Student: Which surface does this antibody Fv cover on its target, a Roadblock/LAMTOR2 domain-containing protein from Nitrosopumilales?

Target: MSDSNYDKVKHLVEVEDDILAVFTVALGRENHMENLSIAKNAKITENFVDNIFAKLQGNFRNMKEELERDNILGRLKWTINETERIRTLIIYEKDRAVFVLIKSTTSLSDTVDNILGYYYESEDPPKDLFRI

Starting design: VH: EVQLLESGGGLVQPGGSLRLSCAASGFTFKRRMAMWVRQAPGKGLEWVSGIDLIDGKTVYADSVKGRFTISRDNSKNTLYLQMNSLRAEDTAVYYCAYYYYSYHLRTREMIWGQGTMVTVSS VL: DIQMTQSPSTLSASVGDRVTITCRASQSIGSYFAWYQQKPGKAPKLLIYKASTLQSGVPSRFSGSGSGTEFTLTISSLQPDDFATYYCQQQYFPPTFGQGTKVEIK

Modelled complex:
Amino acid sequence: MSDSNYDKVKHLVEVEDDILAVFTVALGRENHMENLSIAKNAKITENFVDNIFAKLQGNFRNMKEELERDNILGRLKWTINETERIRTLIIYEKDRAVFVLIKSTTSLSDTVDNILGYYYESEDPPKDLFRI
Amino acid sequence: EVQLLESGGGLVQPGGSLRLSCAASGFTFKRRMAMWVRQAPGKGLEWVSGIDLIDGKTVYADSVKGRFTISRDNSKNTLYLQMNSLRAEDTAVYYCAYYYYSYHLRTREMIWGQGTMVTVSS
Amino acid sequence: DIQMTQSPSTLSASVGDRVTITCRASQSIGSYFAWYQQKPGKAPKLLIYKASTLQSGVPSRFSGSGSGTEFTLTISSLQPDDFATYYCQQQYFPPTFGQGTKVEIK
């Protein structure tokens, strides 16, 4: 349907009802939330999202650096953290990370599969990832 | 159980109009693509129109551009096809279909309705 | 649009025959390809997805192969229930279909 030039990130908040917020963070030196979208029915504030990001911001860049070191595992694609109330899905792009905050009250596999399916639909899977 | 049920087919004269509906059950028309596919009697399958349920963008086969309008009503979990200026060559069974990409299976899947017959004749 | 060219258009066969249907895409589609079976008055039924994976409940006499631009559906030993029309489909959006292969009893 859509052309490959559309920024799917601005529509991610609409993919699942249990998504609370979506924002991006540049992978440069400074930690700033950009492109924040809060779900219409989430009943949360930007300050609430700031507090969640403050808890996460210390480690996600280091994880990307370590896992990608020496190109043994290839590019880090995504991670997820599950706490009793909040799931945080982080999708790593070349120059930014996409944060998706999700309520922990529904099926993990269905919710995450729908978000990742929407986001990755336009990519062809690499054929030769596991080579001798 | 995921099901699609079309309705609104029937007999109509050339130049007339008809609106098809497709009700979804077992899932919500929200995060995936929806479409209409038709099959004229004794002929093959032809994609007609689609809508991206997230961003609302629509696309049409050349044979129906300007005459058909695809739309949705998320509150009723229903897809529509408004067909205007109908021609004899629009006679077909019209299928509603729902397309999605399963990330964990790495598959592109389609769910089909049962079809509704549209006949355009004088 | 990606054009799908299916052959043959019609195929006459007897119960027990090995049947082969081919489909060619106008550009590479990897494995995003499916085979459908359709009987008169019914919606198409998915047989094979991702070029070679059998849908649940489909008999093992059906098999699919190919990737890129060339794809094949094989029925190893044709059964009475297999007399139908078969369609290939590419699974990018918008999906497009082959013209169909009618498998008839002879």

Tutor: Mainly two helical stretches, around His11 to Val15 and Asp113 to Glu121, plus strand residue Trp78 and nearby loops. Binder residues carry VH or VL, numbered sequentially along each chain; the rest are the target's. All structures and outcomes here are computed, not measured.

Student: What does VH Ile54→Leu/Tyr103→His do?

Tutor: VH Ile54 packs against His11, Glu14, Val15 and Tyr118. VH Tyr103 contacts Trp78, Leu116 and Tyr120, hydrogen-bonding to Trp78 and, through its backbone, Asp113. Predicted affinity decreases sharply. No reliable pose emerges, and either substitution could be responsible.

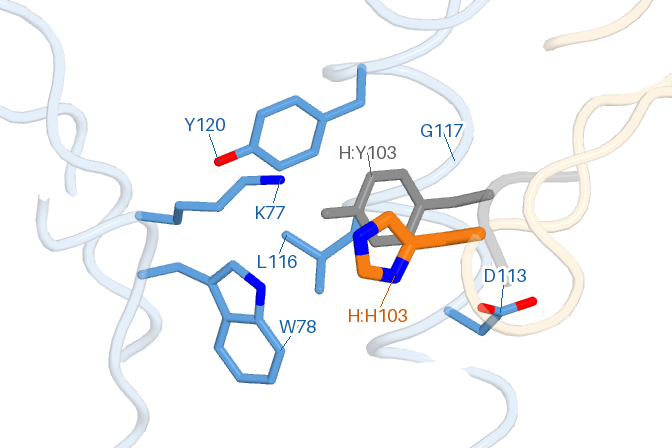
VH Tyr103→His near Trp78, Leu116 and Tyr120, with the old side chain gray, the new orange and target residues blue. Only one of the repeated predictions is pictured each time, with dashes for its possible hydrogen bonds; the discussion ignores those that don't recur across predictions.

Student: And VH Arg31→Ile/Arg106→Asp?

Tutor: VH Arg31 touches Asn114, and VH Arg106 lies near Lys77, another positive charge. The pair outperforms in silico and becomes the running best. Neither new residue holds a steady contact, but the pose shifts and VH Lys30 gains hydrogen bonds to Glu14 and Asn114. Relieving repulsion may contribute.

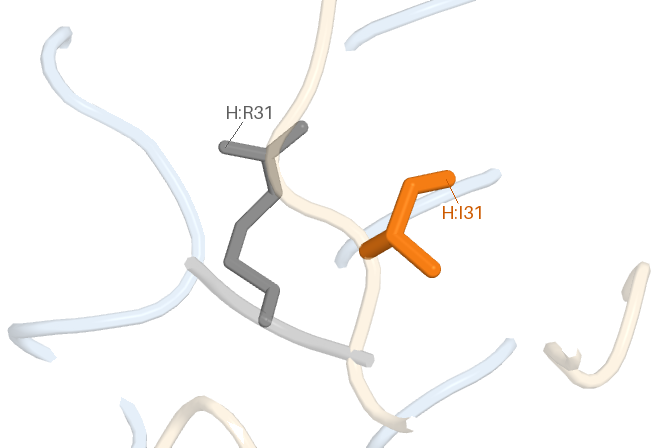
VH Arg31→Ile, with the old binder laid onto the new pose and no target residue close enough to draw.

Student: What about VL Pro94→Thr?

Tutor: This CDR-L3 proline only grazes Phe130. The variant is predicted to bind far worse, with no dependable pose. Contacts don't explain that; perhaps proline's rigidity shapes the loop.

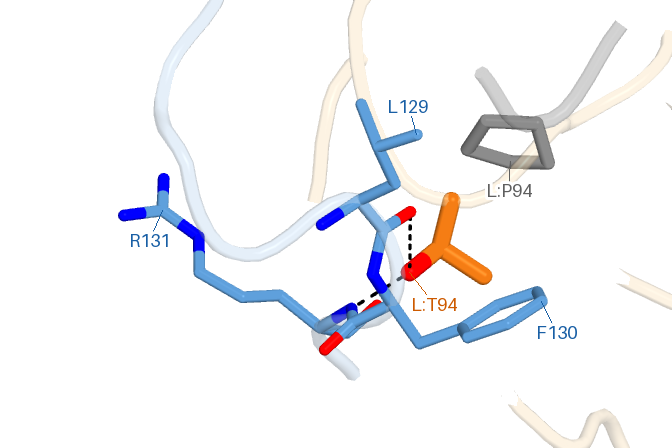
VL Pro94→Thr near Leu129, Phe130 and Arg131.

Student: Suppose we take VH Tyr101→Arg/Tyr103→Met with VL Tyr92→Phe?

Tutor: VH Tyr101 rests on Gly117 and Glu121, VH Tyr103 on the Trp78 patch, and VL Tyr92 on Asp124 and Pro125. This is expected to be a much weaker binder. Its placement is uncertain, possibly because two CDR-H3 rings disappear together.

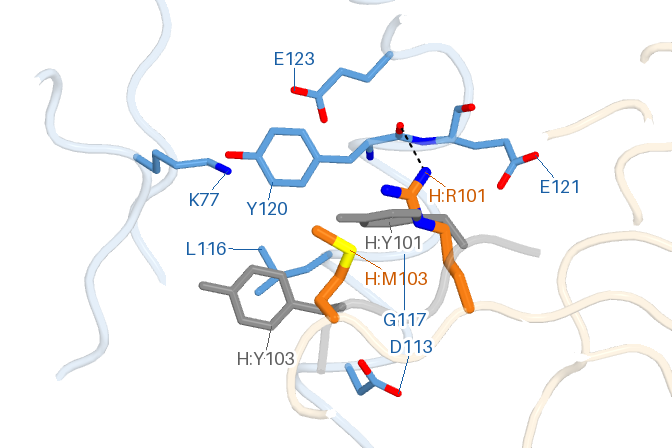
VH Tyr101→Arg/Tyr103→Met near Leu116, Gly117, Tyr120 and Glu121.

Student: How does VH His104→Phe fare?

Tutor: The histidine touches only Asp113, hydrogen-bonding through side chain and backbone. Predicted affinity increases, so we carry this forward. In a shifted pose, phenylalanine keeps the backbone bond and packs against Trp78, Ser109, Val112, Asp113 and Leu116. Covering that largely nonpolar patch probably outweighs the lost side-chain bond. VH Ser102 also gains a bond to Asp113.

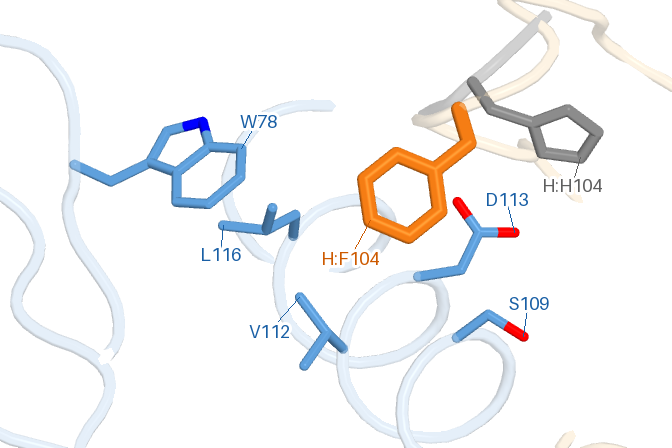
VH His104→Phe beside Trp78, Val112, Asp113 and Leu116.

Student: Then VH Ser102→Leu?

Tutor: That replaces the serine hydrogen-bonded to Asp113, and it underperforms in silico. Leucine merely brushes the aspartate, and VH Tyr99 loses Glu121. A nonpolar side chain seems a poor partner for this carboxylate.

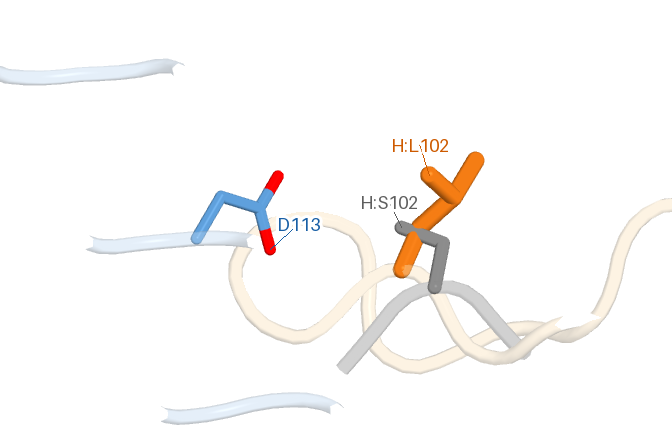
VH Ser102→Leu beside Asp113.

Student: What happens with VH Met33→Arg/Asp55→Ser and VL Gly30→Leu?

Tutor: VH Met33 has no stable contact, VH Asp55 leans on His11, and VL Gly30 skims Pro125. The combination is predicted to bind better and becomes the running best. VH Arg33 forms a salt bridge with Glu121, VH Ser55 retains His11, and VL Leu30 reaches Asp124. Charge pairing plausibly helps, though this step isolates no substitution.

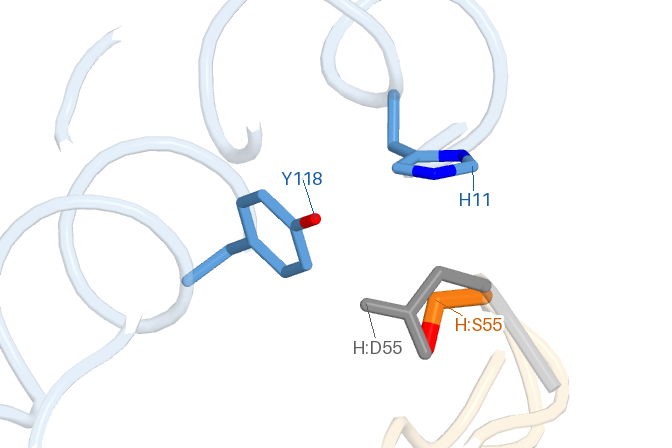
VH Asp55→Ser near His11 and Tyr118.

Student: And VH Arg32→Gly/Tyr99→Trp/Phe104→Gly?

Tutor: VH Arg32 forms salt bridges with Asp3 and Glu121 and hydrogen-bonds to Tyr118's backbone. VH Tyr99 hardly reaches Glu121, while VH Phe104 covers its nonpolar patch. Predicted affinity falls steeply, and no convincing pose remains. The glycines presumably strip away both charge pairing and packing.

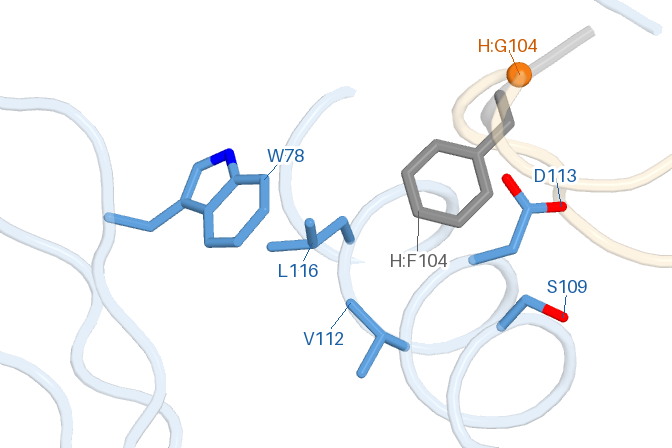
VH Phe104→Gly near Trp78, Val112 and Leu116.

Student: What of VH Arg32→Lys/Tyr103→Phe with VL Leu30→Phe?

Tutor: VH Arg32 holds those salt bridges, VH Tyr103 bonds to Trp78, and VL Leu30 touches Asp124. A weaker binder is expected. The pose shifts: VH Lys32 only packs on Tyr118, VH Phe103 keeps its packing without the Trp78 bond, and VL Phe30 moves to Pro126. Even conservative substitutions can shed polar contacts, which may be the cost here.

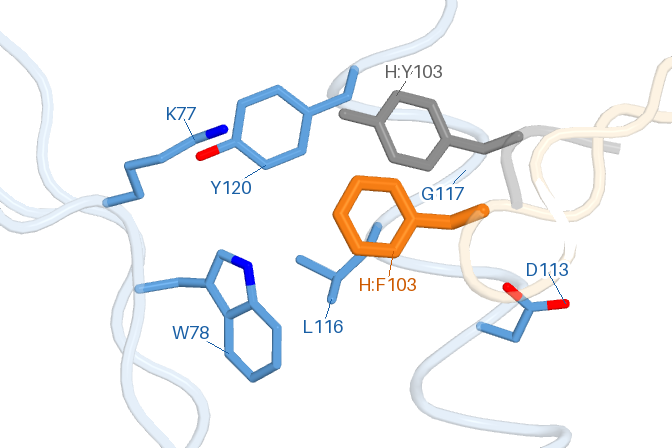
VH Tyr103→Phe beside Trp78, Leu116 and Tyr120.

Student: What about VH Tyr103→Asp alone?

Tutor: The tyrosine lies against Trp78, Leu116 and Tyr120. Its replacement underperforms badly in silico, yielding no trustworthy pose. A short, charged group probably cannot cover these hydrophobic residues, and acidic Asp113 may repel it.

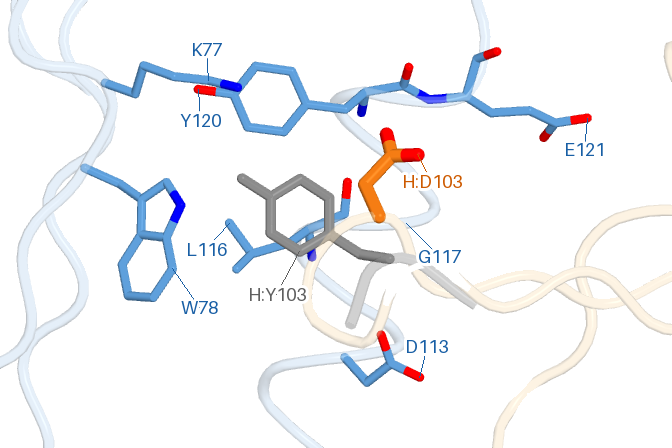
VH Tyr103→Asp laid onto the earlier design's pose, near Trp78, Asp113, Leu116 and Tyr120.

Student: And VH Ile54→Arg/Phe104→His with VL Leu30→Ile?

Tutor: VH Ile54 contacts Glu14, Val15 and Tyr118, VH Phe104 spans Trp78 to Leu116, and VL Leu30 meets Asp124. Predicted binding is far worse. In a shifted pose, VH Arg54 keeps only Tyr118, VH His104 only Asp113, and VL Ile30 nothing steady. Lost packing is the likely cause.

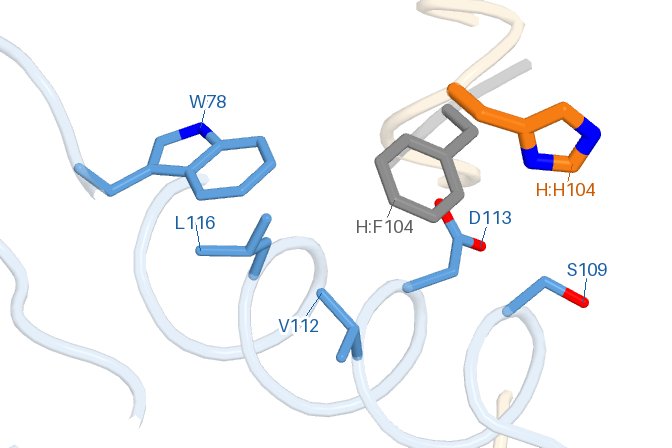
VH Phe104→His near Trp78, Val112, Asp113 and Leu116.

Student: How about VH Phe29→Leu/Ser102→Leu/Phe104→Tyr?

Tutor: VH Phe29 lightly touches Glu16 and Asn114, VH Ser102 bonds to Asp113, and VH Phe104 sits on its patch. Predicted affinity drops greatly. The pose moves, VH Leu29 loses touch, VH Leu102 forfeits the bond, and VH Tyr104 keeps only Ser109 and Asp113. Its hydroxyl may suit the nonpolar surface poorly.

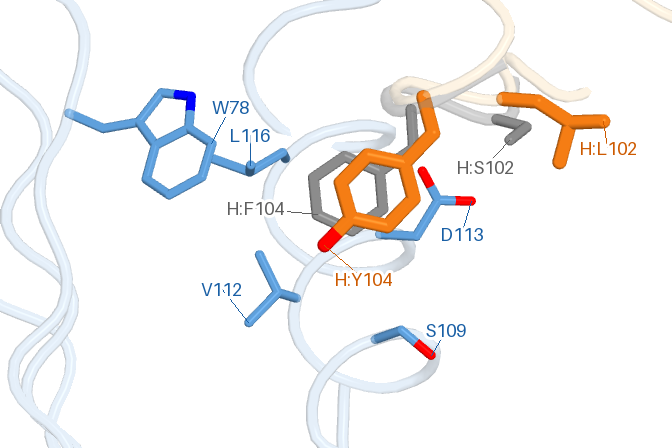
VH Ser102→Leu/Phe104→Tyr near Trp78, Asp113 and Leu116.

Student: What does VH Ser102→Arg give?

Tutor: It again replaces Asp113's hydrogen-bond partner. Predicted affinity is essentially unchanged, so the running best keeps serine. Arginine forms a salt bridge with Asp113, suggesting that either polar interaction serves where leucine offers neither.

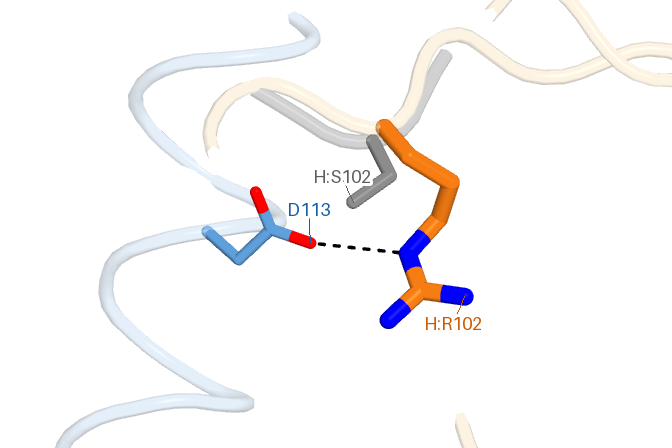
VH Ser102→Arg beside Asp113.

Student: And VH Tyr101→Leu/Tyr103→Thr?

Tutor: VH Tyr101 covers Gly117 and Glu121, and VH Tyr103 covers Trp78, Leu116 and Tyr120. The pair is expected to be a far weaker binder. VH Leu101 still packs, and VH Thr103 bonds to Asp113 but loses Trp78 and Tyr120. The shifted pose also breaks VH Lys30's salt bridge with Asp17. Threonine is probably too small to replace the ring.

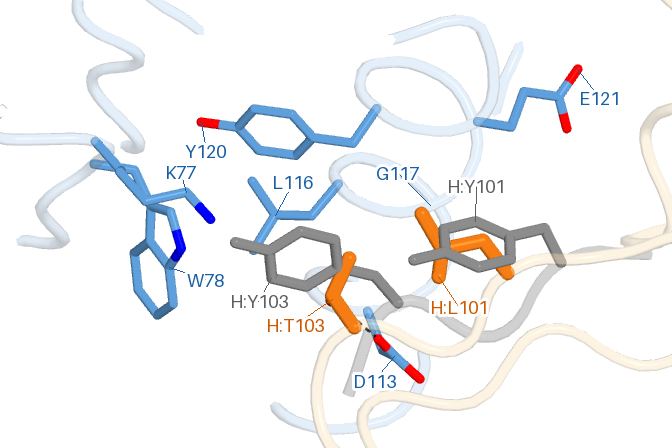
VH Tyr101→Leu/Tyr103→Thr near Trp78, Leu116, Gly117 and Tyr120.

Student: What about VH Lys57→Gly with VL Phe93→Ser?

Tutor: VH Lys57 forms salt bridges with Asp3 and Asp7; VL Phe93 scarcely touches Glu121. In silico, this underperforms by a wide margin. The binder shifts, VH Gly57 grazing Leu129 and VL Ser93 meeting Asp128. Losing the salt bridges may release that edge of the interface.

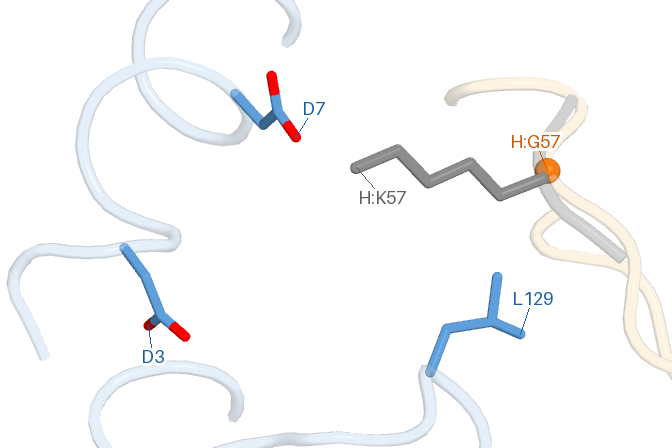
VH Lys57→Gly with Asp3, Asp7 and Leu129.

Student: And VH Ile54→Val/Tyr101→Glu?

Tutor: VH Ile54 sits against Glu14, Val15 and Tyr118, and VH Tyr101 against Gly117 and Glu121. The variant is predicted to bind much worse and finds no credible pose. Glutamate may repel Glu121, and valine offers less packing surface; their effects cannot be separated.

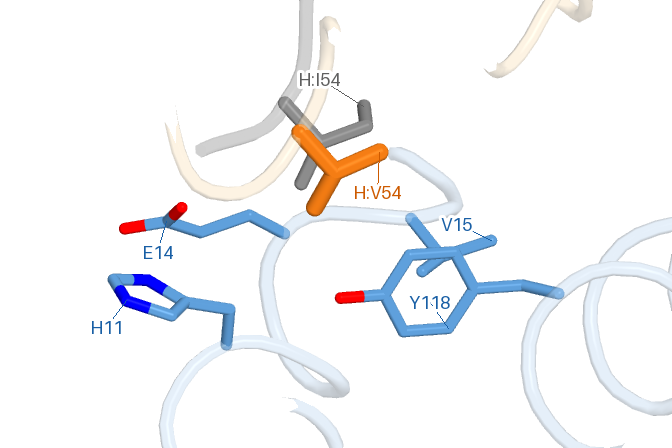
VH Ile54→Val near His11, Glu14, Val15 and Tyr118.

Student: What follows from VH Arg33→Phe/Phe104→Tyr?

Tutor: VH Arg33 pairs with Glu121, and VH Phe104 reaches Trp78 and Leu116. Predicted affinity decreases substantially. VH Phe33 still touches Glu121 but cannot form the salt bridge, while VH Tyr104 again loses Trp78 and Leu116. Both losses could matter.

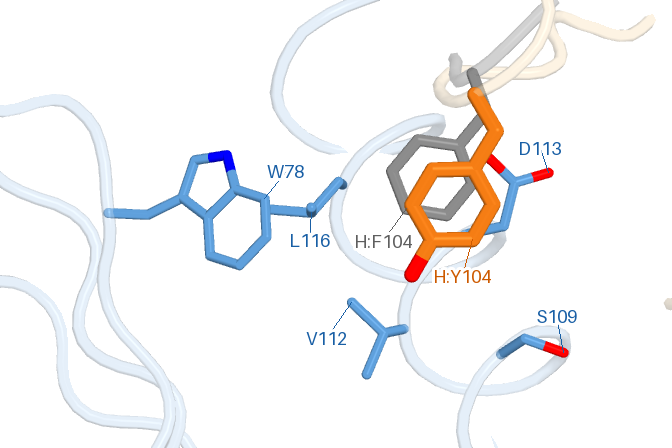
VH Phe104→Tyr near Trp78, Val112 and Leu116.

Student: Which design is best overall?

Tutor: The one carrying VH Arg31→Ile/Met33→Arg/Asp55→Ser/His104→Phe/Arg106→Asp and VL Gly30→Leu. It is predicted to bind far better than the start, with a confidently modelled interface.

Final design: VH: EVQLLESGGGLVQPGGSLRLSCAASGFTFKIRRAMWVRQAPGKGLEWVSGIDLISGKTVYADSVKGRFTISRDNSKNTLYLQMNSLRAEDTAVYYCAYYYYSYFLDTREMIWGQGTMVTVSS VL: DIQMTQSPSTLSASVGDRVTITCRASQSILSYFAWYQQKPGKAPKLLIYKASTLQSGVPSRFSGSGSGTEFTLTISSLQPDDFATYYCQQQYFPPTFGQGTKVEIK

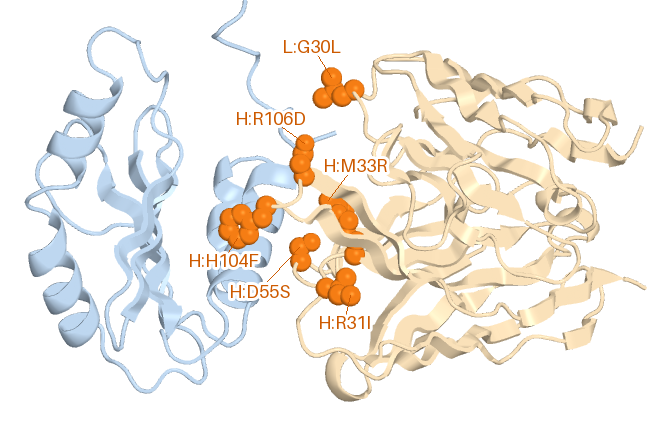
The final complex, with the target pale blue, the binder pale orange and side chains that differ from the start as orange spheres.

Student: So what does this target want from a binder?

Tutor: The predictions favor two aromatic side chains on the patch around Trp78 and Leu116: tyrosine at VH 103, which also hydrogen-bonds, and phenylalanine at VH 104. Beside them, VH 102 suits a polar partner for Asp113, either serine or arginine.

Around that core, they favor positive charges facing acidic residues: VH Lys30 at Asp17, VH Arg32, Arg33 and Arg108 at Glu121, and VH Lys57 at Asp3 and Asp7. VH Ile54 and Tyr101 supply packing on the helices. Evidence for these positions comes only from contacts or combined substitutions.

The predictions argue against small or acidic residues at VH 103, histidine or probably tyrosine at VH 104, leucine at VH 102, and replacing VL Pro94 with threonine, however little that proline touches.